Researcher: The target is a DUF4440 domain-containing protein from Chitinophaga, and the binder is a nanobody.

Target sequence: MNLTATASSMIIDFHVDIAKWFRADESLSKDQLLQYFSADFHMEGPGGNTMGLSELAAWLPVAQGSRPDIVITIDKLEVFSTFHHTLAYYEEKQEMKDKTTVRRSSAVFRMEDGKLKWWQLKEEWI

Starting binder: QVQLQESGGGLVQAGGSLRLSCAASGNIRNLYFMGWYRQAPGKEREFVAGIRRDGTTKYADSVKGRFTISRDNAKNTVYLQMNSLKPEDTAVYYCAVFLRLNPNDPLQDIYWGQGTQVTVSS

Folding the sequences together gives this model.
């Protein structure tokens, strides 16, 4: 398994999926979105708010359909593997009809039961 | 700090109705979403119904057509009208509010009420 290629695909695929969720694509389930993440997942958003997996799960119904015109672009993606973890840095641009934002993300992935999982994430506005 | 005060739970026979209310107070200027979740014994907490600041409502499939959520913005209070109640609706119902400090931040502070018991007897 090429862990850097796998993490790169997960980052791209998740942002395709979450954009569909924001646009209310009913072909996706909450469980499909949650499967990207470790049970021990922890993140810090660009406003300094923190969230674990249970908070993310509570948030997903609120987020569904909330940004019907969103386009998400991933740029400057760099992925590195160590013996125990896979690290990623990328920029995420969110475009809506009347607003554009960009954030820089630092992500840590680890292997759990033979599957690569999102373990930690930190986002900052840029 | 946000405080939530839930009321309106209780015991009702199947087919009956209850109305839950939840009043939010404290630092609530940026309130984005108010809603209801429920948790039956041995189950995970699940989404029931919610309403966004813009008035958009969302319902779990299991309650659509039976439950109606509404909001009084002047009182920062959310109401859940529960009609045609079934034994399967038995749970502790929790009010939840989501604050948004930045409108584009997908992460938000989540505040939970203490819960109110709803019991539907057959």
């Amino acid at each position: 398994m090429n862990l850097t290629a796998t993490a790169s695909s997960m980052i791209i695929d998740f942002h395709v999926d979450i954009a569909k969720w924001f646009r209310a694509d009913e072909s996706l389930s909450k469980d499909q979105l949650l499967q990207y993440f470790s049970a021990d997942f922890h993140m810090e958003g660009p406003g300094g708010n923190t969230m674990g997996l249970s908070e993310l799960a509570a948030w997903l119904p609120v987020a569904q359909g909330s940004r019907p015109d969103i386009v998400i672009t991933i740029d400057k993606l760099e992925v590195f593997s160590t013996f125990h973890h896979t690290l990623a840095y990328y920029e995420e641009k969110q475009e809506m009809k009347d607003k554009t934002t960009v954030r820089r993300s630092s992500a840590v992935f680890r292997m759990e039961d033979g599957k690569l999982k999102w373990w930690q994430l930190k986002e900052e506005w840029i | 700090q946000v405080q939530l005060q839930e009321s309106g739970g209780g015991l009702v026979q199947a087919g009956g109705s209850l109305r839950l209310s939840c009043a939010a107070s404290g630092n609530i200027r940026n309130l984005y979403f108010m809603g209801w979740y429920r948790q039956a014994p041995g189950k995970e907490r699940e989404f029931v119904a919610g309403i966004r600041r813009d008035g958009t409502t969302k319902y779990a499939d299991s309650v659509k057509g039976r439950f109606t959520i509404s909001r009084d913005n002047a009182k920062n209070t959310v109401y859940l009208q529960m009609n045609s109640l079934k034994p399967e609706d038995t749970a502790v119902y929790y009010c939840a509010v989501f604050l948004r400090l930045n409108p584009n931040d997908p992460l938000q502070d989540i505040y939970w009420g203490q819960g109110t018991q709803v019991t539907v007897s057959s």

Where do they meet?

Modeller: The site spans a helical stretch around target E55, A58, W59, P61 and V62, and neighbouring strands and loops bearing M43, N49, M51 and W125. The binder's framework, CDR1 and CDR2 gather around the helical part, while CDR3 reaches both parts. Numbering is sequential along each chain and follows no antibody scheme. All structures and binding effects here are computed, and none has been tested experimentally.

Researcher: The first step makes P103->E and Q108->H in CDR3. P103 grazes target R67 and K99, and Q108 grazes N49, M51 and W59. Where does the variant land relative to the start?

Modeller: Above it in predicted binding, so both mutations carry forward. H108 rests against target W59, while E103 only brushes K99. Ring-against-ring packing may explain the gain, though the two mutations' effects are not separated.

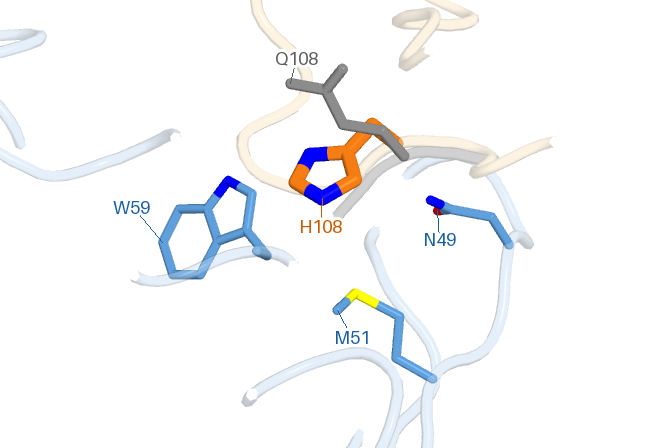
Q108->H beside target N49, M51 and W59, with the old side chain gray, the new one orange and target residues blue. Only one of the repeated predictions is pictured each time, with dashes for its possible hydrogen bonds; the text follows the consensus of the predictions, so the two can differ.

Researcher: Binder F98, in CDR3, lies against target W59 and V62. What happens to affinity with F98->L?

Modeller: Predicted affinity falls. L98 finds no stable contact, the binder shifts, and its R52 loses a hydrogen bond to the target's V62 backbone. Leucine is hydrophobic too, but probably lacks the ring's reach and broad face.

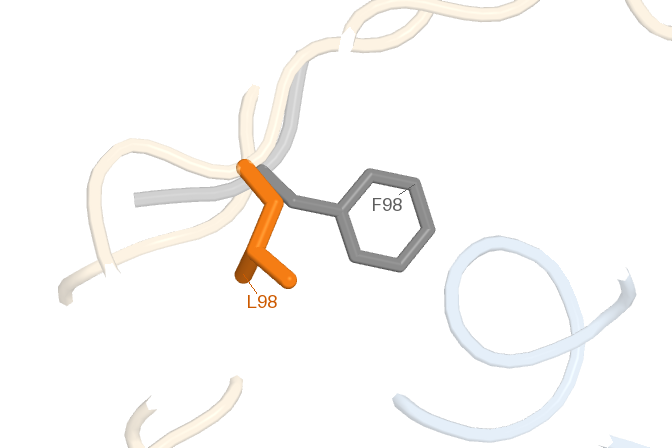
F98->L, with the old binder overlaid on the new pose.

Researcher: Should I prioritize F98->K with D105->S? F98 meets target W59 and V62, while D105, also in CDR3, skims P46 and W125.

Modeller: No, expected binding falls sharply, and the binder has no reliable placement. A charge in F98's hydrophobic surroundings is a plausible cause, but this pair alone cannot assign blame.

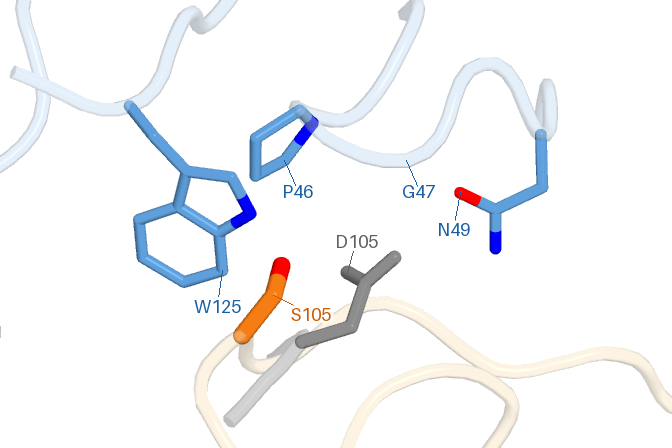
D105->S overlaid on the earlier pose, near target P46, G47, N49 and W125.

Researcher: Starting from those same contacts, where does F98->Y with D105->N land against the best design so far?

Modeller: Below it, by prediction. Y98 still meets target W59 and V62, and N105 brushes G47, N49 and W125, but the binder shifts and its K58 leaves target P61. Accommodating the added hydroxyl may move the binder, although N105 could contribute.

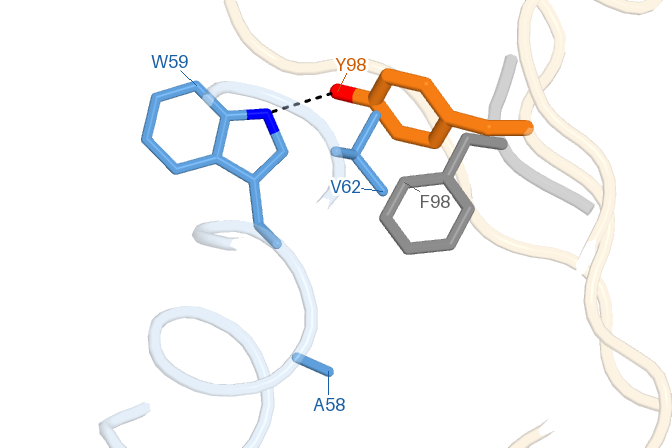
F98->Y beside target A58, W59 and V62.

Researcher: In CDR3, L107 sits against target M43, G45 and M51, and D109 grazes N49. How does affinity respond to L107->D with D109->V?

Modeller: Computed affinity drops steeply, with no dependable bound arrangement. A carboxylate would give up water for little return against the methionines, which may explain it, but the valine's effect is not isolated.

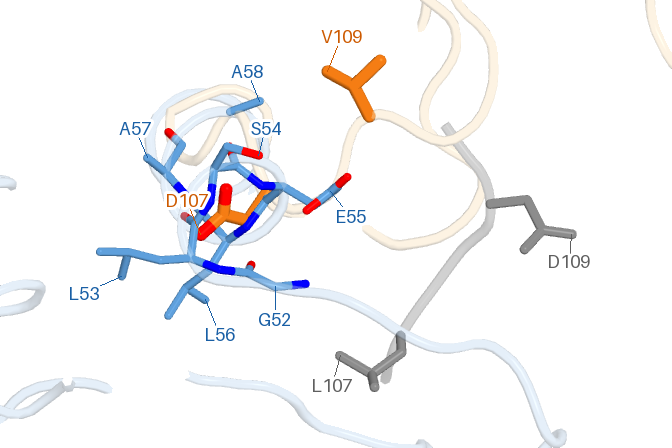
L107->D and D109->V overlaid on the earlier pose, with target residues G52 through A58.

Researcher: K58, in CDR2, leans on target P61 and hydrogen-bonds to Q64, while binder D105 skims P46 and W125. Is K58->T with D105->L worth prioritizing?

Modeller: No, predicted binding is much weaker. L105 settles against target W125, but T58 has no lasting contact. Threonine is probably too short to reach Q64, though replacing the aspartate could also cost something.

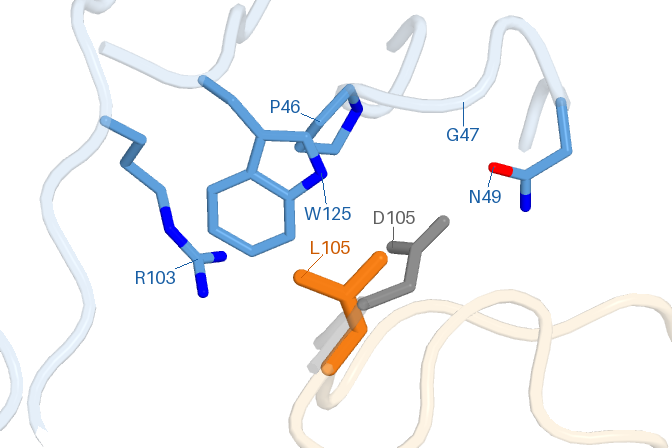
D105->L near target P46, G47, N49, R103 and W125.

Researcher: In CDR3, L101 lightly touches target N49, as N104 does K99 and T101. Where does L101->M with N104->L land?

Modeller: About on par with the best design so far in modelled binding, so neither is kept. M101 still only grazes target N49, L104 rests on T101, and binder P106 gains a backbone hydrogen bond to target W59. The added contacts bring no evident benefit.

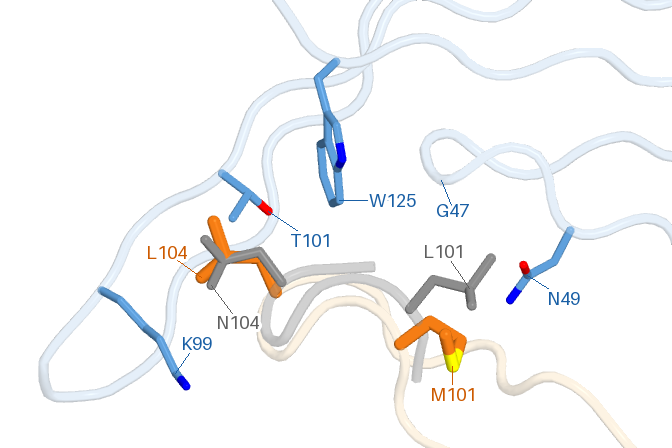
L101->M and N104->L near target G47, N49, K99, T101 and W125.

Researcher: R100, in CDR3, sits near target R67, another positive charge, and binder L107 covers M43, G45 and M51. What do R100->W and L107->H do to affinity?

Modeller: Predicted affinity holds about steady, and the pair is set aside. W100 has no consistent contact, H107 retains only target M51, and binder D105 settles on target W125. Relief from repulsion might offset lost packing, or both changes might matter little.

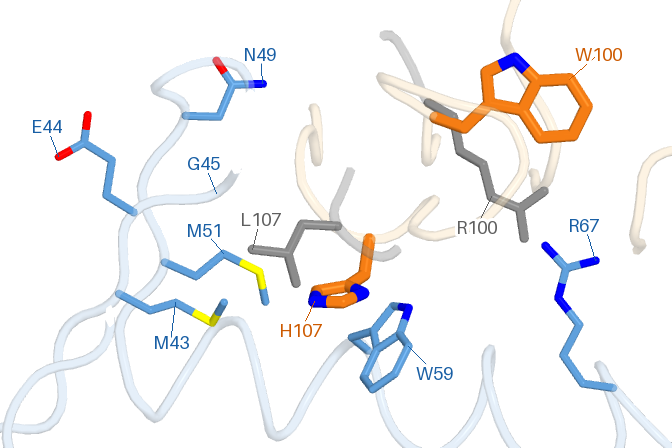
R100->W and L107->H with target residues including M43, G45, M51 and R67.

Researcher: Should I prioritize N104->H with D105->Q? N104 brushes target K99 and T101, and D105 brushes P46 and W125.

Modeller: There is no particular reason to, as expected binding is essentially unchanged. H104 lies against target K99 and T101 and makes a backbone hydrogen bond to R103. Q105 meets target P46, and binder P106's backbone bonds to target W59. This part of the loop seems tolerant, but neither mutation is kept.

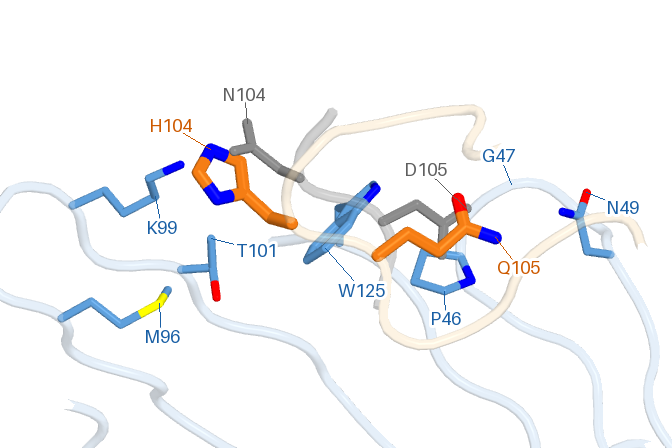
N104->H and D105->Q with target residues including P46, K99, T101 and W125.

Researcher: F33, in CDR1, rests on target V62. Where does F33->Y land relative to the best design so far?

Modeller: Far below it in the predictions. Y33 still meets target V62, while binder K58 loses its packing against target P61. The hydroxyl may be poorly accommodated, but the contacts do not explain so large a drop.

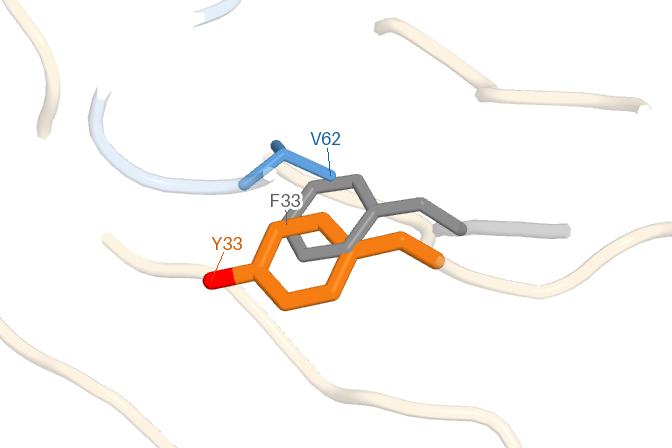
F33->Y beside target V62.

Researcher: What happens to affinity with F98->K alone, replacing the ring against target W59 and V62?

Modeller: Modelled affinity falls sharply, and no convincing placement emerges. Lysine is therefore enough to cause such a loss without D105->S, probably because it brings a flexible, charged chain to a hydrophobic patch.

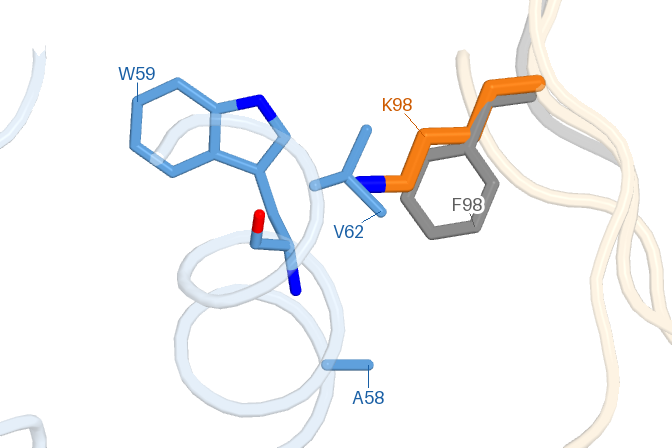
F98->K overlaid on the earlier pose, near target A58, W59 and V62.

Researcher: Binder F33 contacts target V62, and binder L101 grazes N49. Does F33->S with L101->I deserve priority?

Modeller: No, predicted binding is far weaker, and the binder's position becomes uncertain. Small, polar serine probably leaves target V62 uncovered. That fits position 33's sensitivity to tyrosine, though I101 may share responsibility.

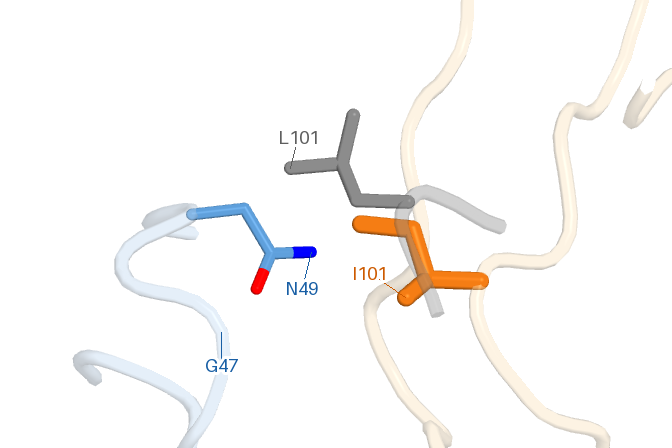
L101->I overlaid on the earlier pose, near target G47 and N49.

Researcher: Where does F98->Y with L107->I land? F98 touches target W59 and V62, and L107 touches M43, G45 and M51.

Modeller: Below the best design so far in computed binding. Y98 keeps its packing and adds a hydrogen bond to the target's A58 backbone, while I107 keeps the methionines but loses G45. Both Y98 variants fare worse, suggesting the hydroxyl costs more to bury than it returns, although neither isolates it.

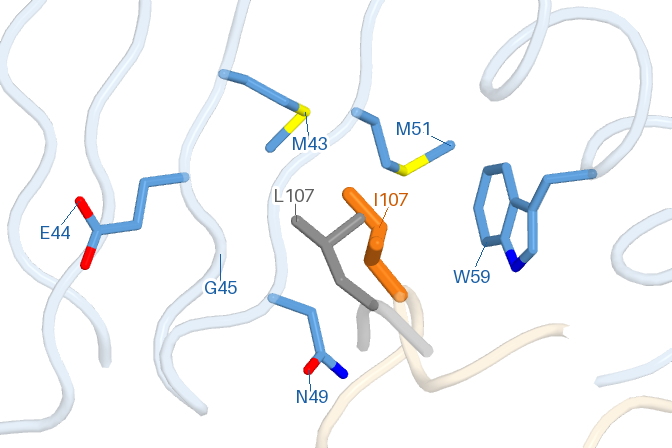
L107->I with target residues including M43, G45 and M51.

Researcher: Binder R100 is close to the like-charged target R67. How does affinity change with R100->K?

Modeller: It is predicted to stay about level, so R100 remains. K100 is also near target R67, and binder L107 adds packing against target N49. Keeping the positive charge presumably preserves any repulsion.

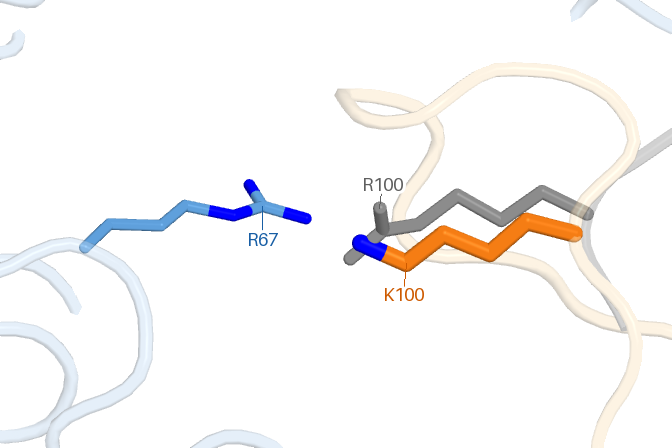
R100->K beside target R67.

Researcher: I110, in CDR3, lies against target E55. Should I prioritize I110->Q?

Modeller: Yes, predicted binding rises greatly, and the mutation carries forward. Q110 keeps that packing and hydrogen-bonds to the E55 backbone. Elsewhere, binder R45 bonds to the target's S54 backbone, and binder F98 and D105 settle against target A58 and W125, respectively. Glutamine probably suits this spot because its amide can satisfy a backbone polar group, which isoleucine's side chain cannot.

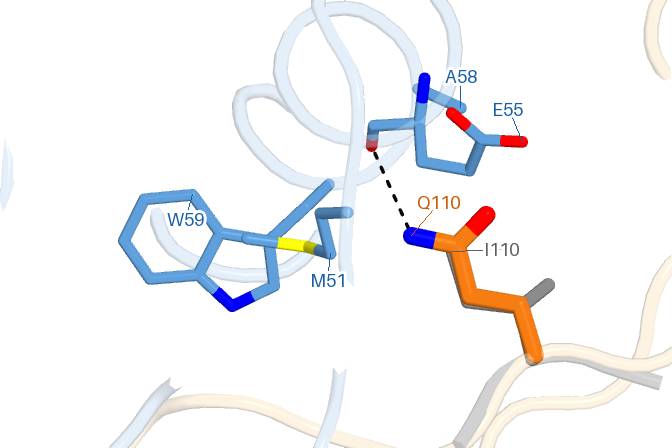
I110->Q near target M51, E55, A58 and W59.

Researcher: Binder N104 now hydrogen-bonds to target K99 and rests on T101 and W125. Where does N104->D land?

Modeller: Roughly level with the best design so far in predicted binding, so N104 stays. D104 forms a salt bridge with target K99 and lies against K99 and T101, but no longer W125. The attraction may only just repay the cost of taking water away from the charges.

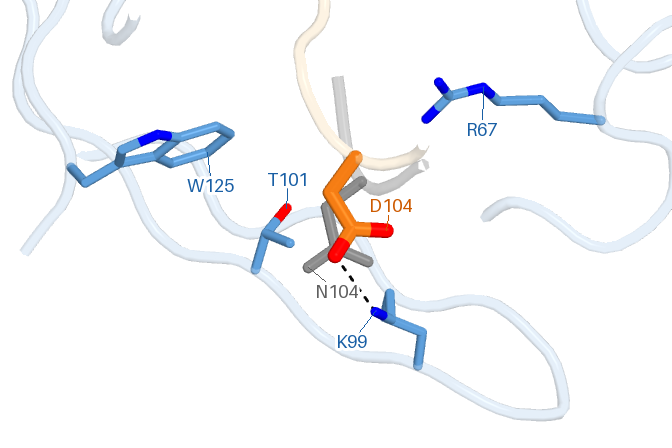
N104->D near target R67, K99, T101 and W125.

Researcher: I28, in CDR1, has no regular target contact, and binder D109 now hydrogen-bonds to target N49. What happens to affinity with I28->L and D109->K?

Modeller: Expected affinity rises, and both are kept. L28 also makes no regular contact, and K109 only grazes target N49. Binder Y32 gains a hydrogen bond and packing with target W59, and binder R52 meets target S66. Meanwhile, binder R45, K58 and F98 lose their respective contacts with target S54, P61 and W59. The benefit looks indirect, perhaps from the loops resettling, and cannot be credited to either mutation alone.

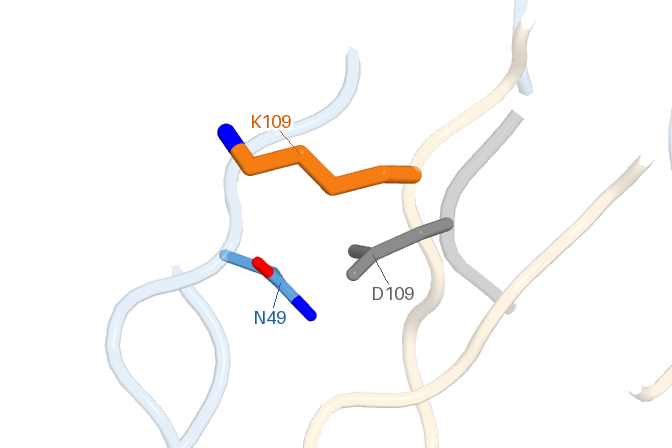
D109->K beside target N49.

Researcher: Which design is best overall?

Modeller: The one carrying I28->L, P103->E, Q108->H, D109->K and I110->Q. It is predicted to bind far better than the start, with a confidently modelled interface.

Final binder: QVQLQESGGGLVQAGGSLRLSCAASGNLRNLYFMGWYRQAPGKEREFVAGIRRDGTTKYADSVKGRFTISRDNAKNTVYLQMNSLKPEDTAVYYCAVFLRLNENDPLHKQYWGQGTQVTVSS

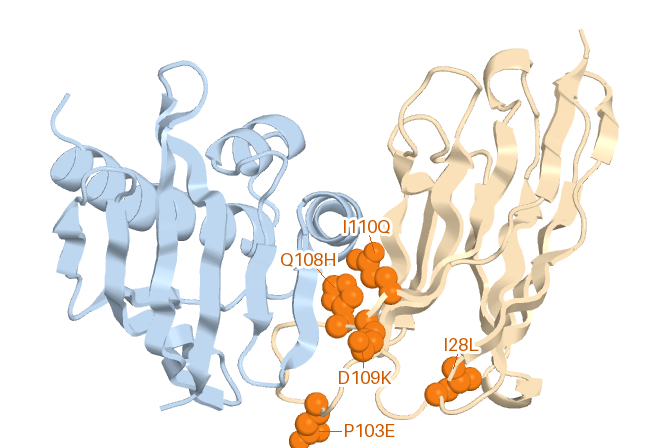
The final complex, with the target pale blue, the binder pale orange and side chains that differ from the start as orange spheres.

Researcher: What does this target want from a binder?

Modeller: The predictions favor aromatic cover over target A58, W59, P61 and V62, supplied by binder Y32, F33, Y37, F47, F98 and W112. They prefer phenylalanine at 33 and 98, where every variant with a replacement fares worse. Hydrogen bonds accompany that packing, from binder R52 and K58 to target Q64 and from binder Q110 to the E55 backbone. That glutamine is the clearest single gain.

The favored design also has leucine at 107 against the target methionines and histidine at 108 against W59, though the evidence comes from paired mutations, as it does for L28 and K109. Binder positions 100 and 104 accept varied side chains without a predicted gain.

The predictions argue against lysine at 98 and against treating tyrosine as a harmless substitute for either phenylalanine. Less certainly, they disfavor aspartate at 107 and a shorter side chain at 58.